User: What is the target?

Reply: An aryl-sulfate sulfotransferase from Alphaproteobacteria, or possibly one domain of it. The site is mostly helical and mixes hydrophobic side chains with charged ones, especially arginines.

User: Here is the target: MTLRRHSLTLDGHRTSVAIEDEFWEEIRRIARERGCSVARLVAQVDEARTRDDPPPSLSSALRLFVLAEIKACAAR

And the starting binder, a nanobody: EVQLVESGGGLVQPGGSLRLSCAASGFDIFVYRMAWFRQAPGKEREFVAESYSGGNINYGASVVGRFTMSRDDSKNTVYLQMNSLRAEDTAVYYCAASFGSLGPDDMDYWGQGTLVTVSS

This is the structural model for those sequences.
């Protein structure tokens, strides 16, 4: 598993996210299923994380988002 | 000022139908897991339905086949279509939202609830 840096534009600003390939591939899959860009999905995760105090980093929020989506059915 | 506001509850006869709505404000539901729970008098809160951000929808065993959950991201709203209603469906129905939480009933926001009464 390899930590890789991914550059995106969020709200007109260039942003970089360092995340493992396995998590990034799940983010791409979710965006595809929702019919949205990866940038849009990441922007919404970025906005949601700021509601926590203190907010997790964007990378951490993305990993937790993916983990929650994968565990959803197993948790019932 | 996050809010979840349920509506559409009321009195209905057994076999009837109701559609509940939950309008969210103060946040965008797009990446949130959205859920419906219910609580009958004297009973613990019960899971009814949930819609995952990735598109999966799960139902509680007592409602599967009768209830349908949906979401409309453009209206920032989720719905619960309840068909073939029974007396045991009588409860206050709550909308809830979660971001990143791993507990199945660990929700960040809760609505105030809407009462559904199924009575002949």
């Amino acid at each position: 598993m390899t930590l890789r840096r991914h550059s995106l534009t969020l709200d007109g600003h260039r942003t970089s996210v360092a995340i493992e390939d396995e998590f990034w591939e799940e983010i791409r899959r979710i965006a595809r299923e929702r019919g949205c860009s990866v940038a849009r999905l990441v922007a919404q995760v970025d906005e949601a994380r700021t509601r926590d105090d203190p907010p997790p980093s964007l990378s951490s929020a993305l990993r937790l988002f993916v983990l929650a989506e994968i565990k959803a059915c197993a948790a019932r | 000022e996050v809010q979840l506001v349920e509506s559409g509850g009321g009195l209905v006869q057994p076999g009837g139908s109701l559609r509940l709505s939950c309008a969210a404000s103060g946040f965008d539901i797009f990446v949130y897991r959205m859920a419906w729970f219910r609580q009958a008098p004297g009973k613990e809160r019960e899971f009814v339905a949930e819609s995952y951000s990735g598109g999966n929808i799960n139902y509680g065993a007592s409602v599967v086949g009768r209830f349908t959950m949906s979401r409309d991201d453009s209206k920032n709203t989720v719905y619960l279509q309840m068909n073939s209603l029974r007396a045991e469906d009588t409860a206050v129905y709550y909308c809830a939202a979660s971001f990143g939480s791993l507990g199945p009933d660990d929700m960040d926001y809760w609505g105030q609830g809407t009462l559904v009464t199924v009575s002949s």

How should I read the outcomes?

Reply: All structures and outcomes here are computational predictions, not measurements. Each variant is compared with the parent sequence, the best design so far. Mutations are always in the binder, and numbering runs sequentially along each chain, without an antibody scheme.

User: Tighter or looser binding after P104L in CDR3?

Reply: Looser, as predicted. The backbone of P104 hydrogen-bonds to target R76, while leucine makes no lasting contact. Binder F47 also loses R76, though binder N56 gains a hydrogen bond to it. Proline's rigidity may help position this loop.

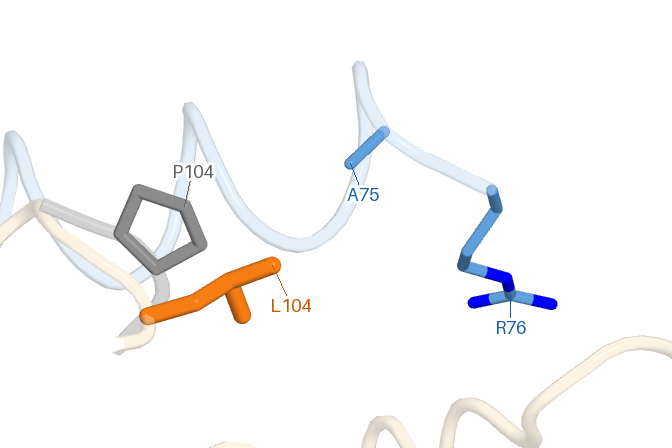
P104L near target A75 and R76, with the old side chain gray, the new one orange and target residues blue. The close-ups each come from a single predicted structure, whose polar contacts are dashed; the text goes by what most predictions agree on, which may be fewer bonds.

User: True or false: a variant with G26L, D28E, F99M and P104R would outperform the parent sequence.

Reply: False, it is predicted to fall far short. The original residues contact target R51, Q44, the V45/A48/F65 patch and R76, respectively. The variant has no reliable pose, so the blame cannot be divided.

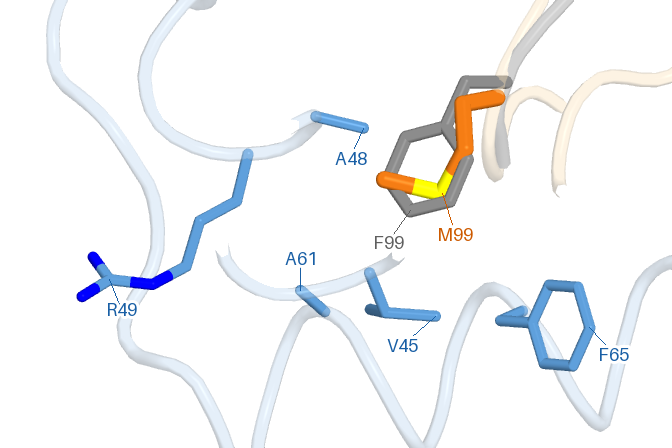
F99M near target V45, A48, R49 and F65.

User: Do N58D, G100P, L102K and Y109L together reduce affinity?

Reply: Yes, predicted affinity decreases. D58 and K102 form salt bridges with target R76 and D52, and P100 rests on target F65. However, L102's packing against target L67 and A68 goes, as does G26's hydrogen bond to target R51. L109, like the tyrosine, only grazes R51. New salt bridges do not guarantee a net gain.

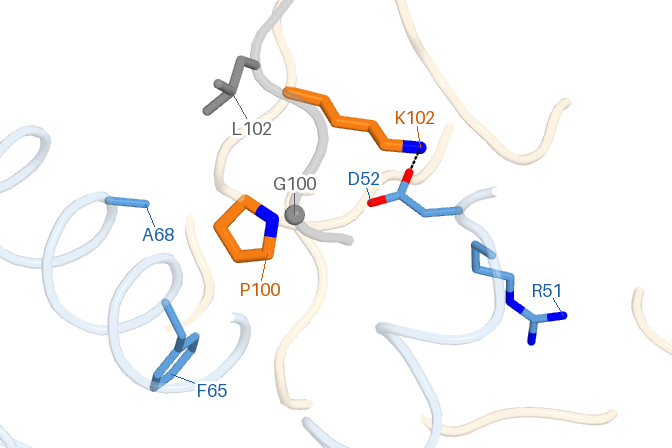
L102K and G100P near target D52, F65 and A68, with the old binder laid onto the new pose.

User: What verdict would you give G26T with F27Y in CDR1?

Reply: Very unfavourable; predicted binding drops sharply. In the parent sequence, G26's backbone hydrogen-bonds to target R51 and F27 lies against it. No convincing pose emerges for the variant. Glycine may allow a backbone shape that threonine resists, but neither mutation is isolated.

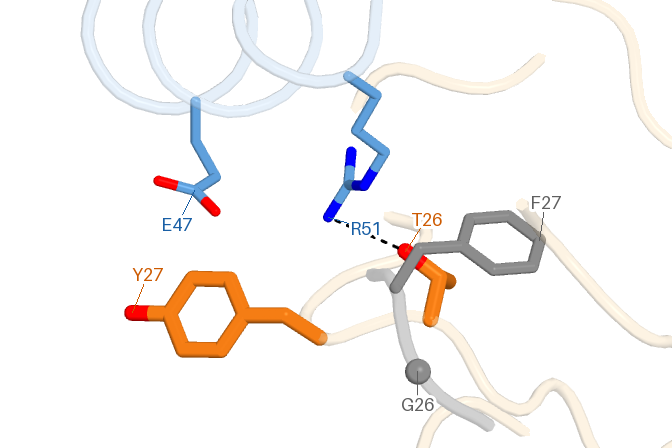
F27Y and G26T near target E47 and R51.

User: Is L102I an improvement or a regression?

Reply: Neither; it is predicted to perform on par. Leucine touches target L67 and A68, while isoleucine touches L67 and K71. These similar hydrophobic side chains seem interchangeable here, and the parent sequence keeps L102.

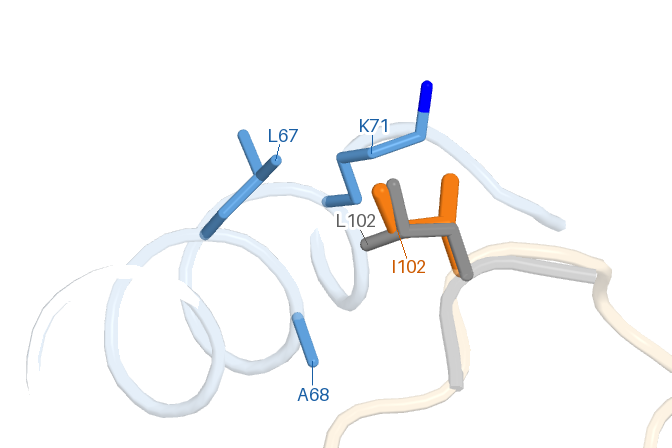
L102I near target L67, A68 and K71.

User: Tag the G26Q and F30Y variant: better, worse or tie.

Reply: Worse, by prediction. Q26 keeps the backbone bond to target R51. Y30, like phenylalanine, bonds through its backbone to target R34 and nestles among R34, C36, R40, L41 and Q44. These unchanged contacts leave the decline unexplained.

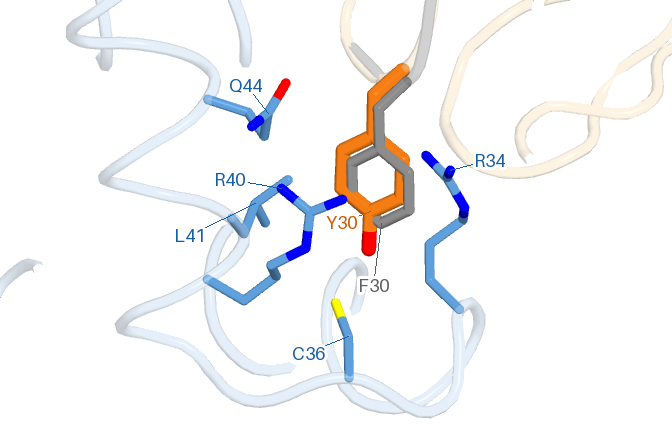
F30Y among target R34, C36, R40, L41 and Q44.

User: Tighter or looser after N58Y with P104Q?

Reply: Much looser, the prediction says. N58, in CDR2, only brushes target A72, while P104 bonds to target R76. The variant's placement is uncertain. Losing the proline again may contribute, as may the bulky tyrosine.

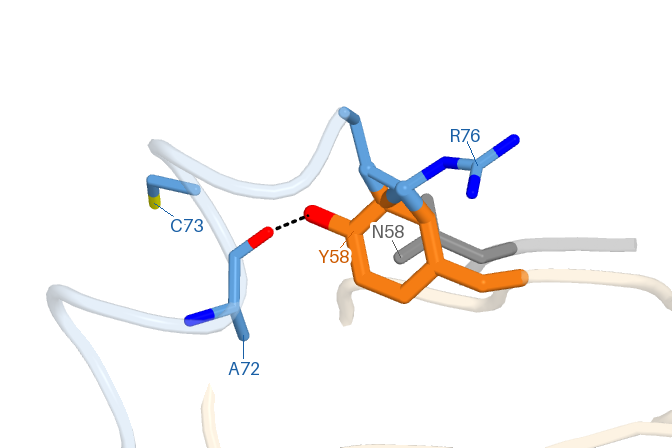
N58Y near target A72, C73 and R76.

User: True or false: D105S would beat the parent sequence.

Reply: False, it is expected to underperform. Aspartate forms a salt bridge with target R76, whereas the short, neutral serine holds no contact. Binder F47 and P104 lose R76 too, suggesting that the charge helps organize this region.

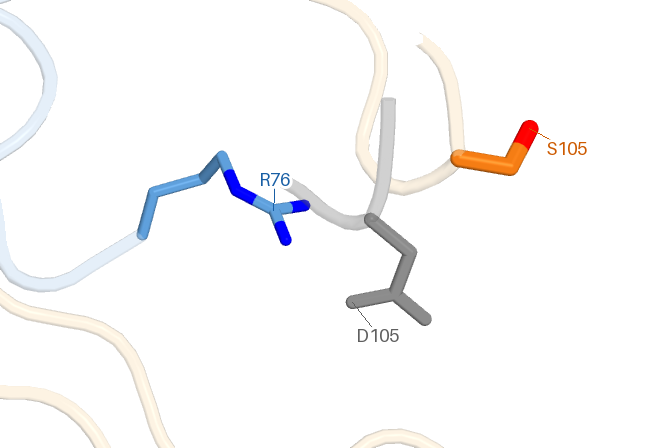
D105S near target R76.

User: Do G26N, F27Y, S53N and G100P together reduce affinity?

Reply: Yes, predicted affinity falls steeply, and no dependable pose remains. The mutations affect both residues beside target R51, along with S53, whose backbone bonds to target R34 and E69, and the lightly engaged G100. No single cause stands out.

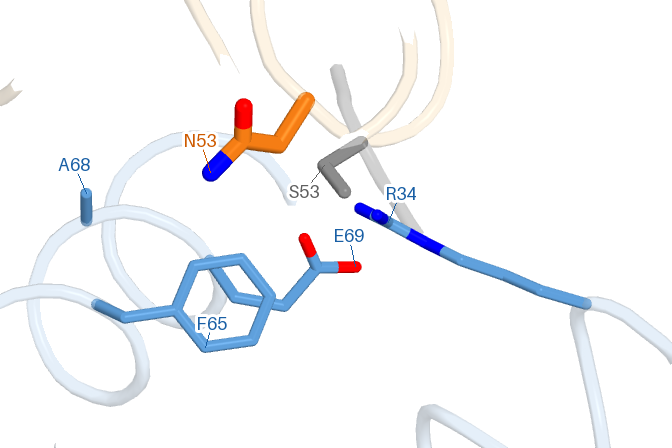
S53N near target R34, F65, A68 and E69.

User: What is your verdict on F99N in CDR3?

Reply: Strongly unfavourable; modelled binding goes far down. F99 covers target V45, A48 and F65, and with asparagine the complex cannot be placed confidently. A small polar amide is probably a poor substitute for a ring on this hydrophobic patch.

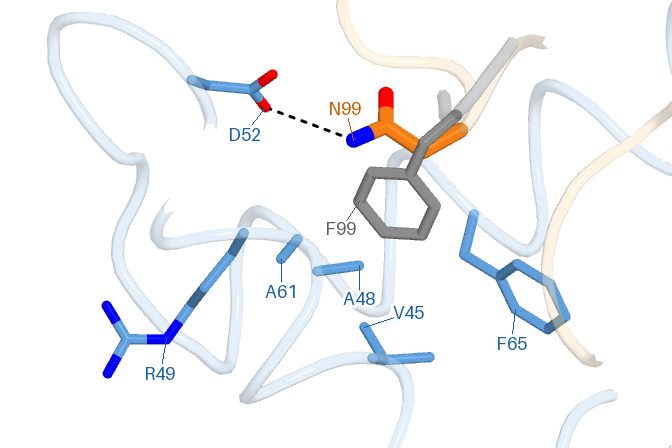
F99N near target V45, A48, R49 and F65.

User: Is D28H with G100L an improvement or a regression?

Reply: A predicted improvement, and the new parent sequence. G100 hardly reaches target L64 and A68, but leucine packs against target A61, L64 and F65, while binder F99 gives up F65. H28 only skims target Q44 and E47, where aspartate lay against Q44. Leucine's hydrophobic packing is the likelier cause, though the pair is not separated.

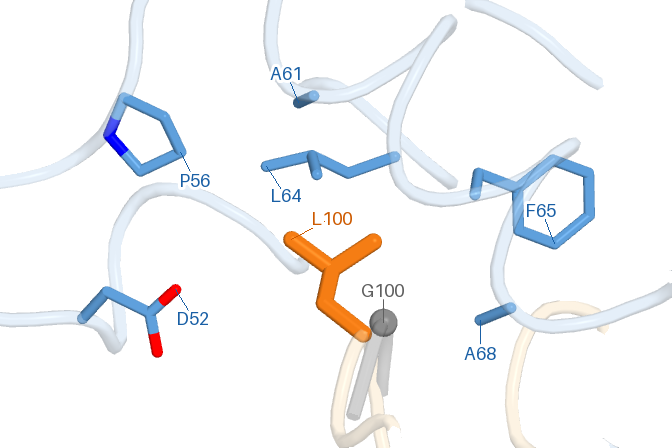
G100L near target A61, L64, F65 and A68.

User: Better, worse or tie for Y52F in CDR2?

Reply: Worse, as computed. Tyrosine lies against target E69, A72 and C73 and hydrogen-bonds to the backbone of the last two. Phenylalanine retains only the packing on A72. Binder N56 picks up a bond to A72, but apparently cannot make up for the missing hydroxyl.

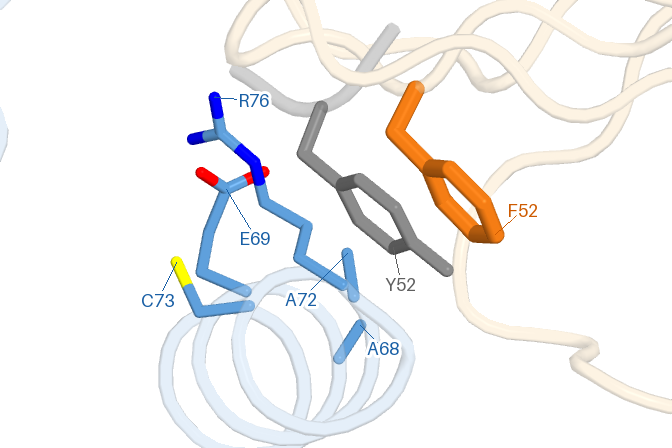
Y52F near target E69, A72 and C73.

User: Tighter or looser after Y32T in CDR1?

Reply: Far looser, by prediction. Tyrosine rests on target A48, and threonine yields no trustworthy pose. The ring may supply reach or loop support that a short, branched side chain cannot.

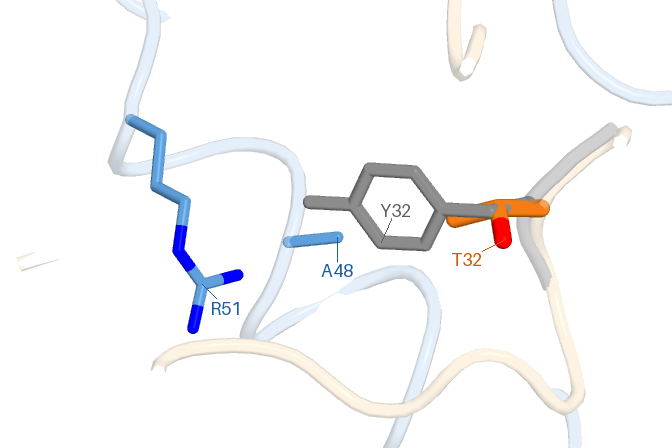
Y32T near target A48 and R51.

User: True or false: G26D, V31M, Y32L and N56F together would outperform the parent sequence.

Reply: False, they are predicted to do far worse, with no credible pose. V31 normally fits against target Q44, V45 and F65, and G26 and Y32 meet target R51 and A48. N56 merely grazes target C73. Losing Y32 again may matter, but so may the other mutations.

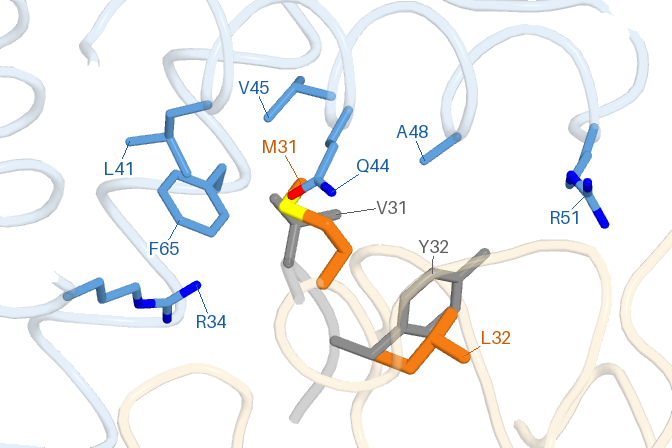
V31M and Y32L near target Q44, V45, A48 and F65.

User: Do H28D, F30L, G55I and S101R together reduce affinity?

Reply: No, predicted affinity increases, and all four enter the parent sequence. The restored D28 forms a salt bridge with target R40 and packs against Q44. R101 pairs with target D52, where serine only brushed A68. L30 keeps phenylalanine's contacts and adds target R40, while I55 lightly touches target E33, E69 and R76. Binder E50 loses its salt bridge to R76, but N56 gains bonds to E69 and R76. Better charge pairing is a plausible reason, though the credit is shared.

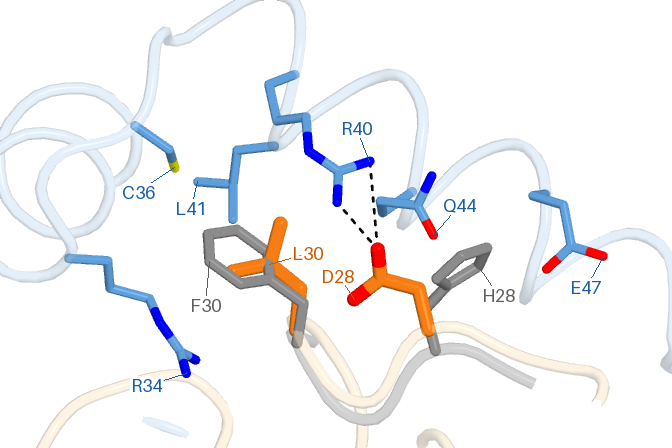
F30L and H28D near target R34, R40, L41 and Q44.

User: What verdict does L100W get?

Reply: Unfavourable; expected binding goes down. Tryptophan hydrogen-bonds to the backbone of target L64 and packs against L64 and A68, but abandons leucine's contacts with A61 and F65. It is probably too bulky to sit where leucine does.

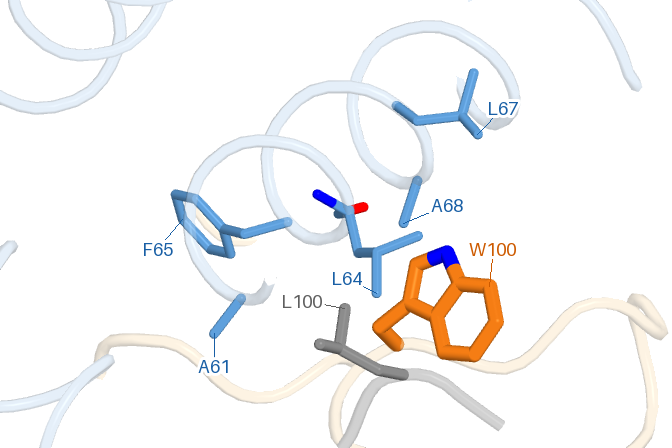
L100W near target A61, L64, F65 and A68.

User: Is G54E in CDR2 an improvement or a regression?

Reply: An improvement in the prediction, so it joins the parent sequence. Glycine's backbone bond to target E69 disappears, and glutamate has no stable partner. Binder S53 now packs against target R34, while binder N56 loses target C73 and R76. The loop may settle differently, but the contacts do not clearly explain the gain.

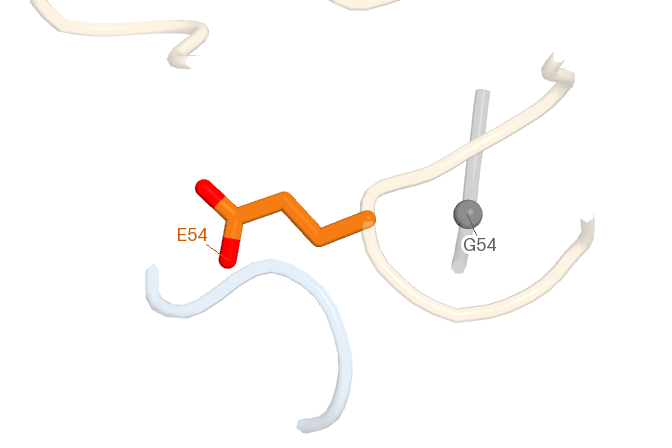
G54E, with the old binder laid onto the new pose and no target residue close enough to draw.

User: Tag L30N with Y109D: better, worse or tie.

Reply: Worse, by a wide predicted margin. N30 keeps the backbone bond to target R34, but its packing shrinks to Q44, and binder D28 loses target R40 and Q44. D109 replaces tyrosine's hydrogen bond to target R51 with a salt bridge, while G26 loses its bond there. Lost hydrophobic packing at position 30 is the likelier cause, though it is not isolated.

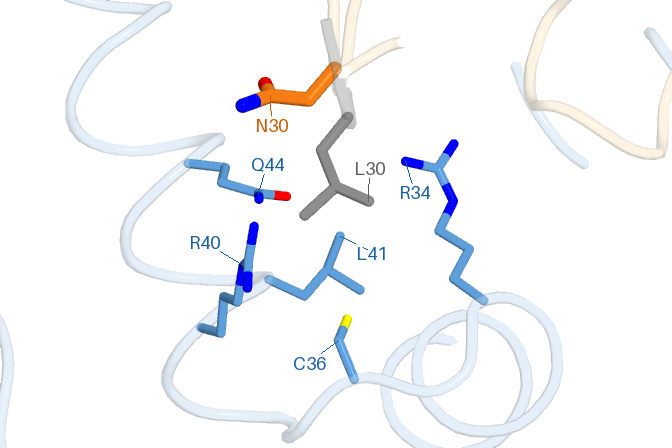
L30N among target R34, C36, R40, L41 and Q44.

User: Tighter or looser after S53W?

Reply: Much looser, according to the prediction. Serine touches target R34, and tryptophan adds F65 and E69. Yet binder Y52 and I55 lose their backbone bonds to target R34 and R76, and R101 loses target D52. The large ring may push the binder out of position.

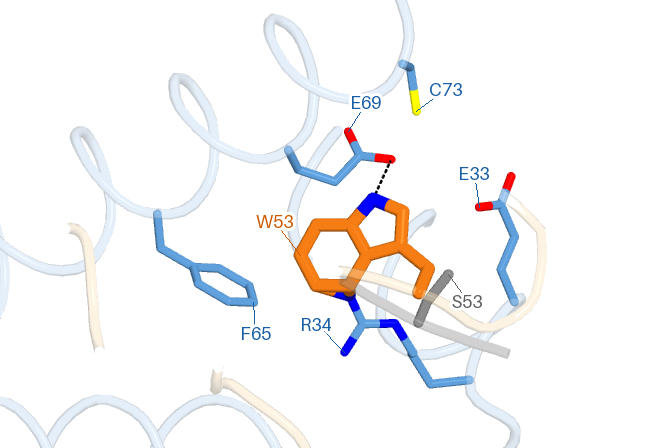
S53W near target R34, F65 and E69.

User: Which design is best overall?

Reply: The variant that adds G54E, which also carries F30L, G55I, G100L and S101R. It has a confidently modelled interface and is predicted to bind far better than the start.

Its sequence is: EVQLVESGGGLVQPGGSLRLSCAASGFDILVYRMAWFRQAPGKEREFVAESYSEININYGASVVGRFTMSRDDSKNTVYLQMNSLRAEDTAVYYCAASFLRLGPDDMDYWGQGTLVTVSS

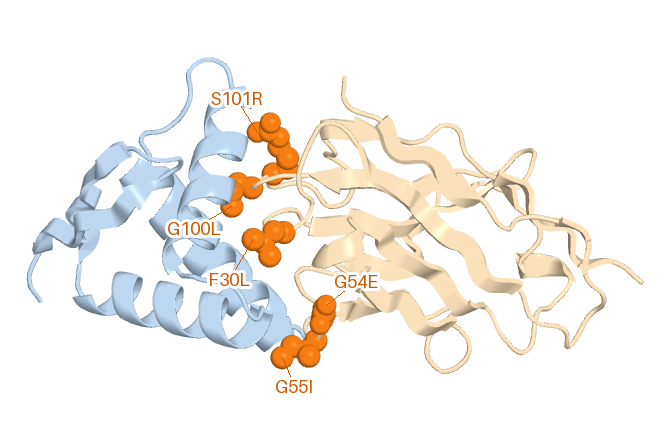
The final complex, with the target pale blue, the binder pale orange and side chains that differ from the start as orange spheres.

User: So what does this target want from a binder?

Reply: The predictions favor a hydrophobic centre, with binder V31, Y32, F99 and L100 covering target V45, A48, A61, L64 and F65. Positions 32 and 99 appear to need their rings, while 100 suits leucine better than tryptophan. Binder L30 supplies another nonpolar side chain among target R34, C36, R40, L41 and Q44.

Around that centre, the best design pairs binder D28 with target R40 and binder R101 with target D52, and hydrogen-bonds to target R51 through G26 and Y109. The predictions also favor tyrosine at 52, a small residue at 53 and glutamate over glycine at 54. P104 and D105 look worth keeping, although neither holds a steady contact in the final model.

They argue against small polar residues at 32, 99 and probably 30, and against tryptophan at 53 or 100. Replacing G26 looks risky, though it never changes alone. An added contact can be a poor trade if it displaces those already holding the interface.